# Mutations in a minibinder against a Piscinibacter NTF2 family protein

The target was a nuclear transport factor 2 (NTF2) family protein from Piscinibacter.

Target sequence: MHEPPATLTRRHLLLLALPAACSRDDPQAALEATVQRLQDALEARDSAAVLALLDRGAVVQGEPGREWARRTMTLVFLRYPNVRIVAPVRRSTVDPTAPHLGLTEAQVLLVGAQGLLPERVEPYAVRLRWQREDGQWRLLGLEWS

Starting binder sequence: SSERLAESSGASSGFGNFFRMFQRIREAARRRGRDEEERRRIFRRIMSRFGDVEDRLKDELESGREYTPEEVAEYLDRQLEEIIREAEQ

Structure prediction before any mutation:
Amino acid sequence: MHEPPATLTRRHLLLLALPAACSRDDPQAALEATVQRLQDALEARDSAAVLALLDRGAVVQGEPGREWARRTMTLVFLRYPNVRIVAPVRRSTVDPTAPHLGLTEAQVLLVGAQGLLPERVEPYAVRLRWQREDGQWRLLGLEWS
Amino acid sequence: SSERLAESSGASSGFGNFFRMFQRIREAARRRGRDEEERRRIFRRIMSRFGDVEDRLKDELESGREYTPEEVAEYLDRQLEEIIREAEQ
Repeated sequence: MHEPPATLTRRHLLLLALPAACSRDDPQAALEATVQRLQDALEARDSAAVLALLDRGAVVQGEPGREWARRTMTLVFLRYPNVRIVAPVRRSTVDPTAPHLGLTEAQVLLVGAQGLLPERVEPYAVRLRWQREDGQWRLLGLEWS
Repeated sequence: SSERLAESSGASSGFGNFFRMFQRIREAARRRGRDEEERRRIFRRIMSRFGDVEDRLKDELESGREYTPEEVAEYLDRQLEEIIREAEQ
């Protein structure tokens, strides 16, 4: 009788399978990670990384806005080296009836070039719409008020 | 109060300036356009012309020209005001 103890082997297999399956099939966690990547890219002034997260047809306030985003980001990174984006309230949700669609809602303070004070008293209410294609979330729309 | 905050901070993030300029273009198109389709056409025309100004400024900054954040904001504000005025004629 040289069969290994089934109890120990079964427990290890179950533990290894659960984390891998959950991480690969969790669009909510992937969305949250993508939103963090966007914020990190903006803070790092990594224009290529930011643009890679934007859908080709990305809209801003309801208008085609990818080129505006590219031009704006380029000028800000060239001239405002200490820009900070403070988003203390940020929540992302995958649409339960359309899991390829996501929404991020945030209250965002834009802090000036010296990094000391926000540009306005009230935060911007920012909404980001996301679309998932081939396992990747891309920004579909940006709105603020 | 937002005017007071901008004055007291003495600096701008740059993103906020561009958000305000975007809103100015939208408002100008809304004043002129009679329906949503015309408003989008006007918006895109103004944005395209303003984009040319932004691209030129980018080239100047990359060439080593020195502008303060305030000088950049003032220049873009004047250019946008002129573009909007011409579009409203």

All structures and changes in binding were computed, not measured.

## Round 1: F22H + M47A

Binder Phe22, in helix 2, lay against target Val60, Gln61, Trp68 and Trp144, and binder Met47, in helix 3, also met Trp68. Mutating both had a strongly negative predicted effect, and the starting design remained the parent. No reliable pose emerged. A more polar ring and a shortened side chain probably left Trp68 poorly covered.

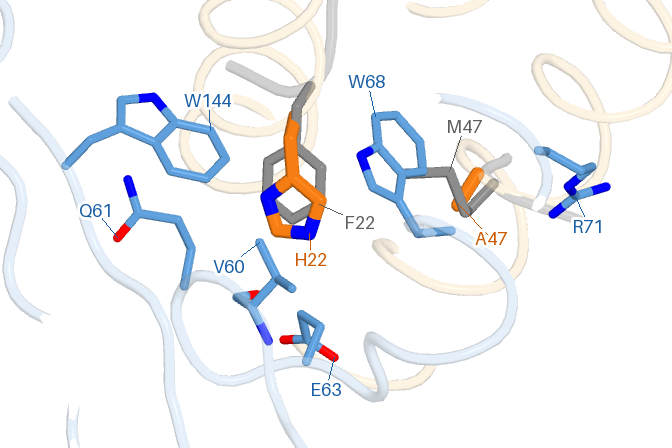
F22H + M47A near target Val60, Gln61, Trp68 and Trp144, with old side chains gray, new ones orange and target residues blue. Throughout, dashed lines are the polar contacts of just the one model drawn; the text follows the consensus of the predictions, so the two can differ.

## Round 2: F19Y + L57F

Binder Phe19, in helix 2, contacted target Trp68, Leu110, Tyr124 and Trp144, while binder Leu57, in helix 3, touched target Leu75. The variant greatly underperformed the parent in silico and could not be placed with confidence. Both mutations added bulk, and either may have crowded these largely nonpolar contacts.

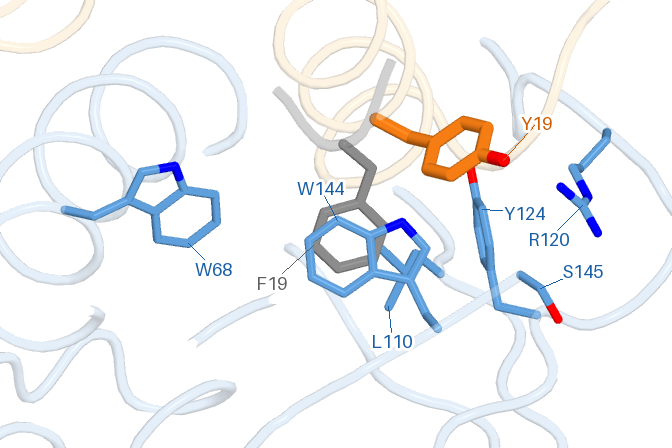
F19Y beside target Trp68, Leu110, Tyr124 and Trp144.

## Round 3: S8P + F15H + P69V

Binder Phe15, in helix 2, nestled among target Thr72, Val76, Phe77, Val83, Ile85 and Leu110. Binder Pro69, in helix 4, met target Arg79 and Tyr80, whereas Ser8 had no persistent contact. The modelled interface deteriorated sharply, leaving no dependable pose. Histidine plausibly suited the hydrophobic pocket poorly, although proline could also have disturbed helix 1.

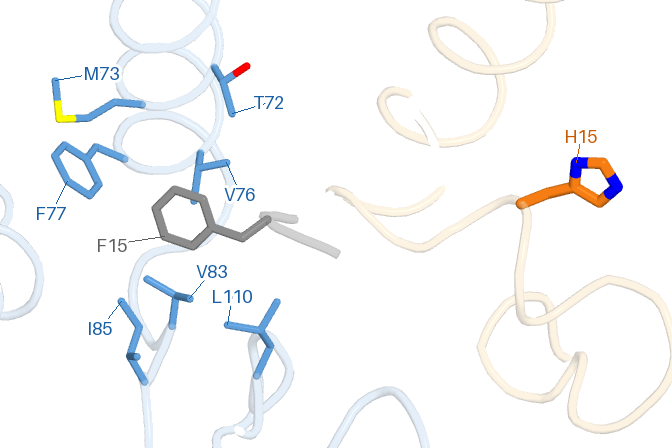
F15H, overlaid on the parent's pose, among target Val76, Phe77, Val83, Ile85 and Leu110.

## Round 4: S1F + F18W

The binder's terminal Ser1 made no lasting contact, and its Phe18, in helix 2, rested on target Thr72, Leu75 and Val76. By the model, this variant was far less likely to bind. Its placement was uncertain, perhaps because the larger indole did not fit against the target helix.

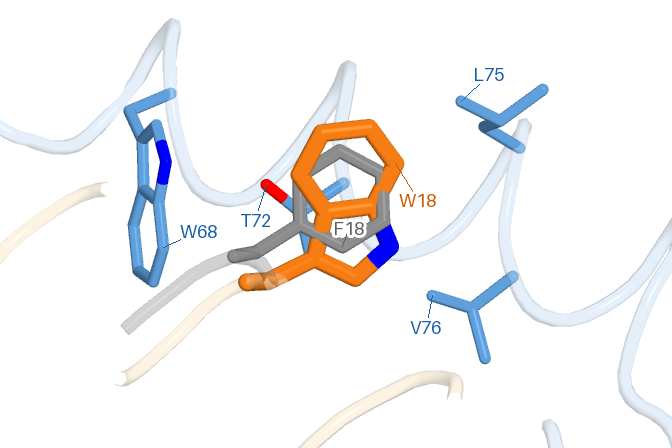
F18W near target Trp68, Thr72, Leu75 and Val76.

## Round 5: S13T + R20K + E54I

Binder loop residue Ser13 touched target Leu110 and formed a backbone hydrogen bond to Glu119. Binder Arg20 grazed target Tyr124, and binder Glu54, in helix 3, met target Leu75 and formed a salt bridge with Arg71. A large predicted loss followed, with no convincing pose. Branching near the backbone at 13 or 54 may have been awkward, but the causes could not be separated.

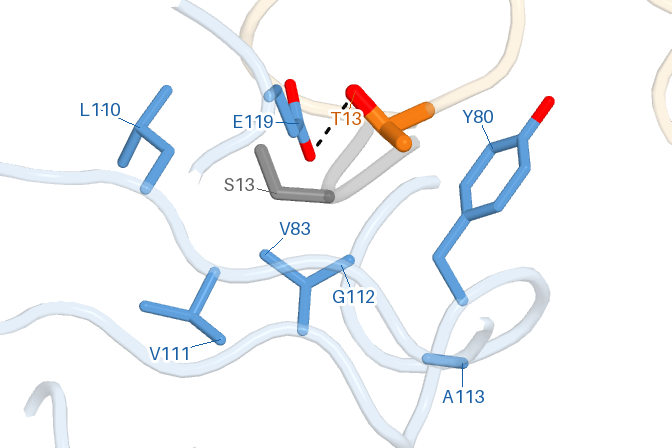
S13T near target Leu110, Gly112 and Glu119.

## Round 6: S12F + F43Y + P69E

Binder loop residue Ser12 brushed target Tyr80, Gly112 and Glu119, and binder Phe43, in helix 3, lay on target Glu63. Binder Pro69 contacted target Arg79 and formed a backbone hydrogen bond to Tyr80. The predicted effect was strongly negative.

The pose moved: Phe12 reached target Pro118, while Tyr43 and Glu69 kept only faint contacts. Despite new contacts along helix 2, binder Phe15 lost target Val76 and Val83, suggesting that it sat less well in its pocket.

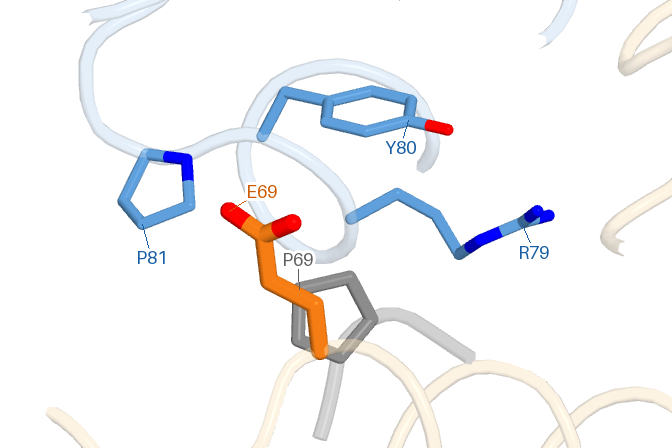
P69E beside target Arg79, Tyr80 and Pro81.

## Round 7: S2A + L61E

Binder Ser2 had no consistent contact, while binder Leu61, in helix 3, leaned on target Leu78. In silico, the pair fell far short of the parent and gave no trustworthy pose. A carboxylate facing leucine was the likelier cause, since burying a charge is costly.

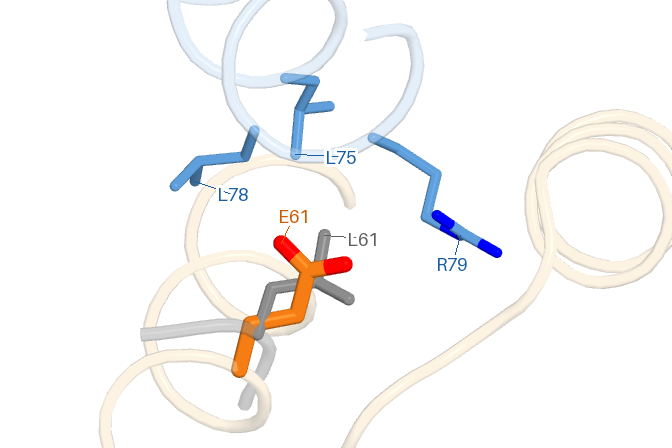
L61E, overlaid on the parent's pose, near target Leu75, Leu78 and Arg79.

## Round 8: S13A + F18Y + K58Y

Binder Ser13 met target Leu110 and Glu119, binder Phe18 covered target Thr72, Leu75 and Val76, and binder Lys58, in helix 3, touched target Thr74. The modelled interface deteriorated severely, and the pose was unresolved. Like tryptophan earlier, tyrosine may have been too large at 18, though neither was tested alone.

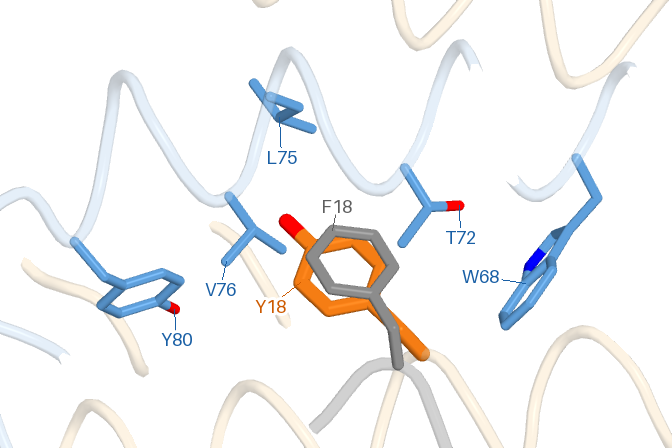
F18Y near target Thr72, Leu75, Val76 and Tyr80.

## Round 9: S1E + D55S

Binder Ser1 lacked a stable contact, and binder Asp55, in helix 3, formed a salt bridge with target Arg70. The result was a large predicted loss. Glu1 remained unengaged, and Ser55 only skimmed target Arg71. Binder Glu54 also lost its packing on Arg71, and binder Pro69 its hydrogen bond to target Tyr80. Removing an acid from beside the arginines probably mattered most.

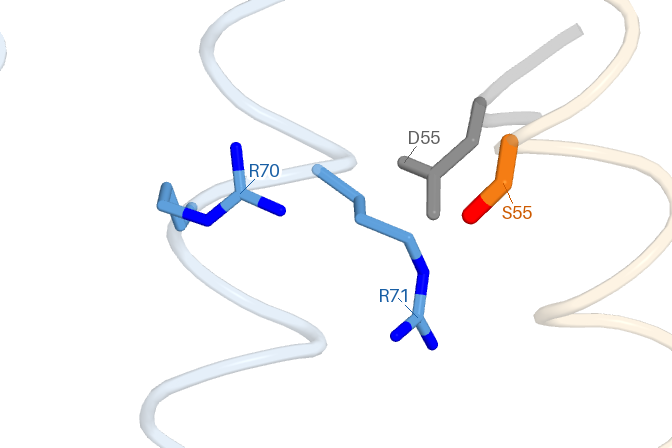
D55S beside target Arg70 and Arg71.

## Round 10: F19Q + L61I

Binder Phe19 sat among target Trp68, Leu110, Tyr124 and Trp144, and binder Leu61 met target Leu78. The model made this variant much less likely to bind and settled on no pose. Isoleucine preserved hydrophobicity, so suspicion fell on the polar amide placed among aromatic rings.

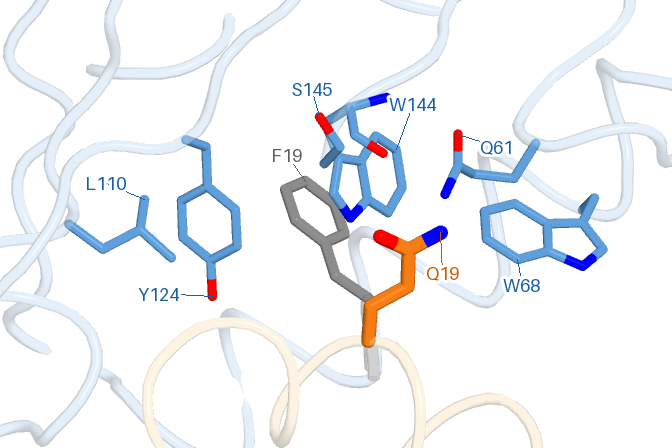
F19Q among target Trp68, Leu110, Tyr124 and Trp144.

## Round 11: S12K + F19M

Binder Ser12 lightly touched target Tyr80, Gly112 and Glu119, and binder Phe19 occupied the patch around target Tyr124 and Trp144. The variant outperformed the parent in silico and replaced it.

Lys12 lay against target Glu119, and binder Ser13 gained target Gly112. Met19 kept Tyr124 and Trp144 but gave up Trp68 and Leu110. Lysine may have complemented the nearby acid, while methionine, flexible and nonpolar, may have fitted where tyrosine and glutamine had not.

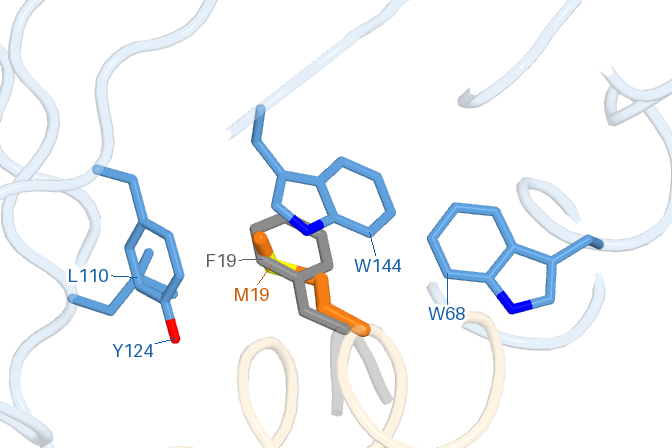
F19M near target Trp68, Leu110, Tyr124 and Trp144.

## Round 12: K12R + M19F

In the new parent, binder Lys12 met target Glu119, and binder Met19 met target Tyr124 and Trp144. The predicted effect of changing both was strongly negative.

Arg12 contacted target Leu117 instead, and Phe19 regained target Trp68. The binder shifted, however, and its Phe15 lost target Thr72 and Phe77. Either larger side chain may have displaced helix 2.

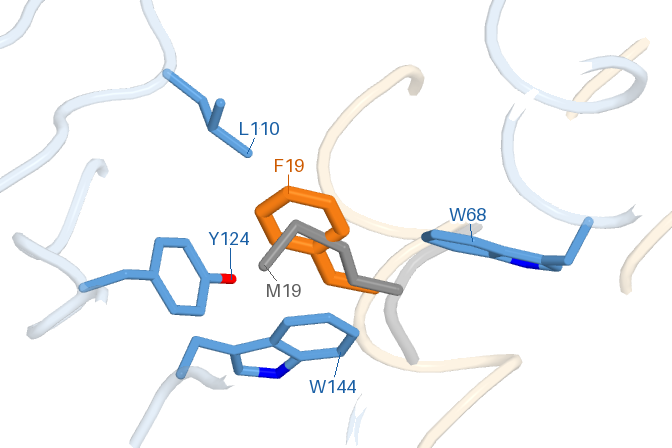
M19F near target Trp68, Leu110, Tyr124 and Trp144.

## Round 13: A11K + Q23D

Binder loop residue Ala11 skirted target Leu117, Pro118 and Glu119, and binder Gln23, in helix 2, rested on target Trp144. The modelled interface improved, and both mutations were carried forward.

Asp23 kept that packing and added hydrogen bonds to target Gln61 and Trp144, although binder Ser13 lost target Gly112. Lys11 only grazed target Tyr80, making the new hydrogen bonds the more plausible explanation.

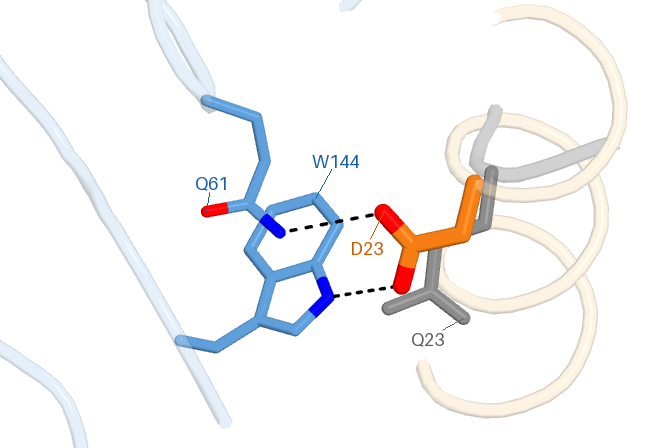
Q23D beside target Gln61 and Trp144.

## Round 14: G14R + F22V + L61R

Binder Gly14, in helix 2, lay just within reach of target Val76 and Tyr80. Binder Phe22 contacted target Val60, Gln61, Glu63, Trp68 and Trp144, and binder Leu61 met target Leu78 and Arg79. The variant underperformed heavily in silico, without a credible pose. Valine probably underfilled its site, and Arg61 may have repelled target Arg79.

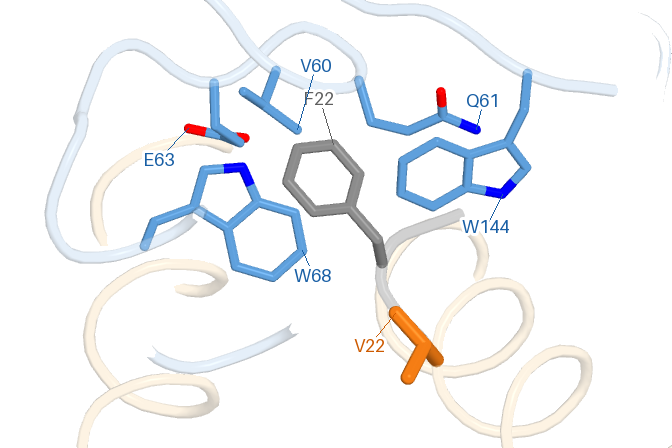
F22V near target Val60, Gln61, Trp68 and Trp144.

## Round 15: L5F + F22Y

Binder Leu5, in helix 1, brushed target Leu117, while binder Phe22 lay against target Val60, Gln61, Glu63, Trp68 and Trp144. A large loss was predicted, and the binder's position was left in doubt. The site at 22 may have had no room or partner for a hydroxyl, though Phe5 could have contributed.

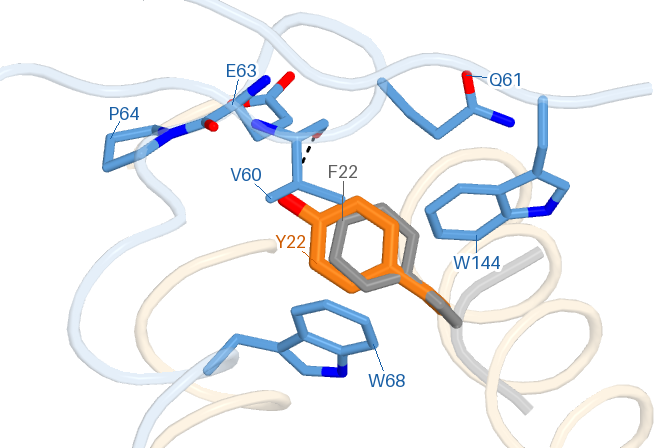
F22Y near target Val60, Gln61, Glu63, Trp68 and Trp144.

## Round 16: F22L + Y67F

Binder Phe22 touched target Trp68, Trp144 and their neighbours, and binder loop residue Tyr67 formed a backbone hydrogen bond to target Arg79. By the model, binding became far less likely, with no well-defined pose. Since a backbone bond needs no tyrosine hydroxyl, losing the flat ring at 22 seemed the likelier cause.

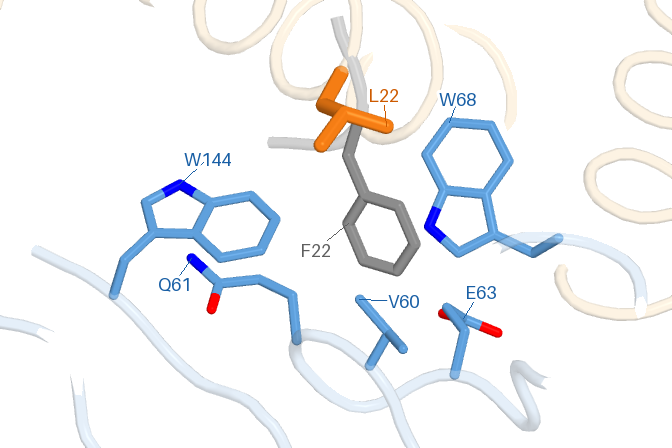
F22L near target Val60, Gln61, Trp68 and Trp144.

## Round 17: E54M + K58A + L61I

Along helix 3, binder Glu54 met target Leu75 and paired with Arg71, binder Lys58 touched target Thr74, and binder Leu61 contacted target Leu78 and Arg79. Together the mutations gave a predicted gain, and the variant became the parent.

Met54 lay on Arg71 and Leu75 without the salt bridge, Ala58 met Leu75, and Ile61 kept Leu78 and Arg79. Elsewhere, binder Lys12 gained target Arg120 and Glu122, binder Asn17 hydrogen-bonded to target Tyr80, and binder Phe22 lost target Glu63. A nonpolar face may have suited the target leucines, with unbranched methionine and small alanine fitting better than the earlier Ile54 and Tyr58.

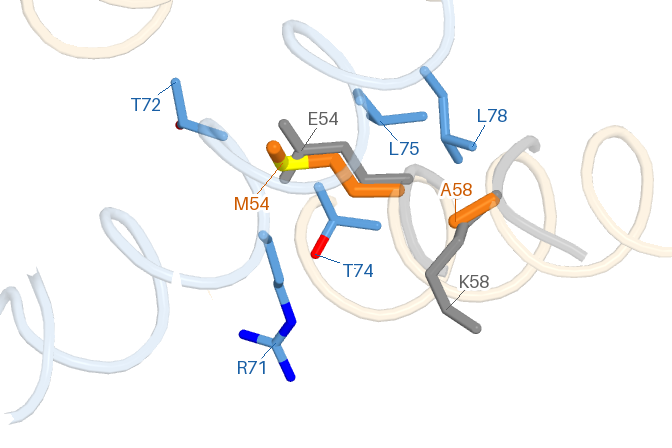
E54M + K58A near target Arg71, Thr74, Leu75 and Leu78.

## Round 18: F22A + I61L

Binder Phe22 contacted target Val60, Gln61, Trp68 and Trp144, and binder Ile61 met target Leu78 and Arg79. The modelled interface deteriorated greatly.

Ala22 kept only the tryptophans, and Leu61 made glancing contacts. As the pose changed, binder Ser13 lost target Leu110 and binder Phe15 lost target Phe77. Earlier parents had carried Leu61, so the missing ring was the probable cause.

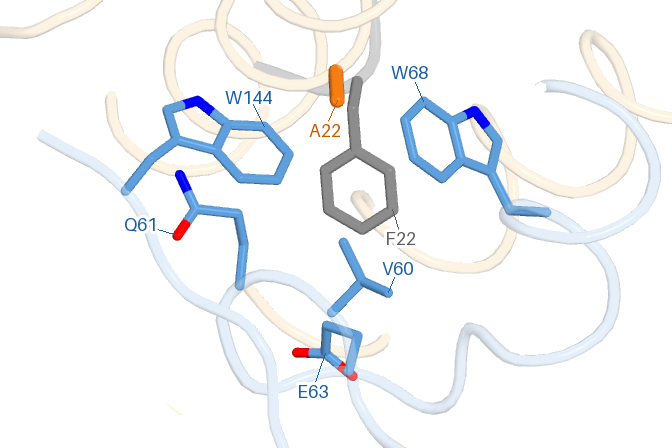
F22A near target Val60, Gln61, Trp68 and Trp144.

## Round 19: F15L + P69L

Binder Phe15 filled the pocket lined by target Thr72, Val76, Phe77, Val83, Ile85 and Leu110, and binder Pro69 touched and hydrogen-bonded to target Tyr80. The variant underperformed in silico, and the parent was kept.

Leu15 retained only Leu110, while Leu69 met target Arg79, Tyr80 and Leu117 without the hydrogen bond. The shifted binder gained a bond from its Ser13 to target Tyr124, but lost contacts through its Lys12 and Asn17. Leucine probably filled the pocket incompletely.

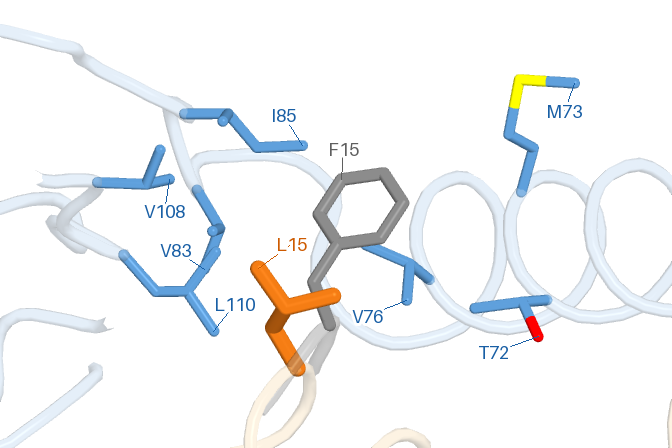
F15L near target Thr72, Val76, Val83, Ile85 and Leu110.

## The best design

The round 17 variant, carrying A11K + S12K + F19M + Q23D + E54M + K58A + L61I, was best overall. It far outperformed the starting design in silico, with a confidently modelled interface.

Final binder sequence: SSERLAESSGKKSGFGNFMRMFDRIREAARRRGRDEEERRRIFRRIMSRFGDVMDRLADEIESGREYTPEEVAEYLDRQLEEIIREAEQ

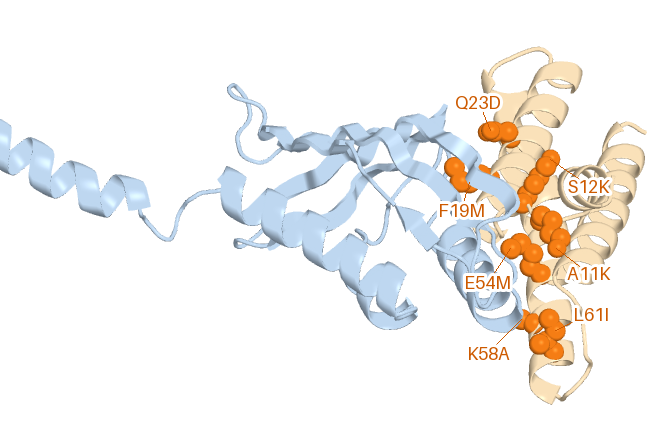
The final complex, with the target pale blue, the binder pale orange and side chains differing from the start as orange spheres.

## What the predictions favored

Because mutations were always combined, preferences at single positions remained inferences. The predictions favored phenylalanine at three positions in binder helix 2: 15 in the pocket around target Phe77, Ile85 and Leu110, 18 against target Leu75 and Val76, and 22 against target Trp68 and Trp144. Every variant replacing one of these underperformed in silico. Position 19 appeared to prefer flexible, nonpolar methionine against target Tyr124 and Trp144.

On binder helix 3, the model favored nonpolar Met54, Ala58 and Ile61 along target Leu75 and Leu78, with Met47 retained against target Trp68. Around this core, it favored binder Asp55 beside target Arg70 and Arg71, binder Asp23 hydrogen-bonded to target Gln61 and Trp144, binder Lys12 near target Glu122, and binder Pro69 against target Tyr80.

The changes to avoid, as judged by the predictions, were resizing the three phenylalanines or making them polar, placing a polar group at 19 or a charge at 61, and removing the acid at 55.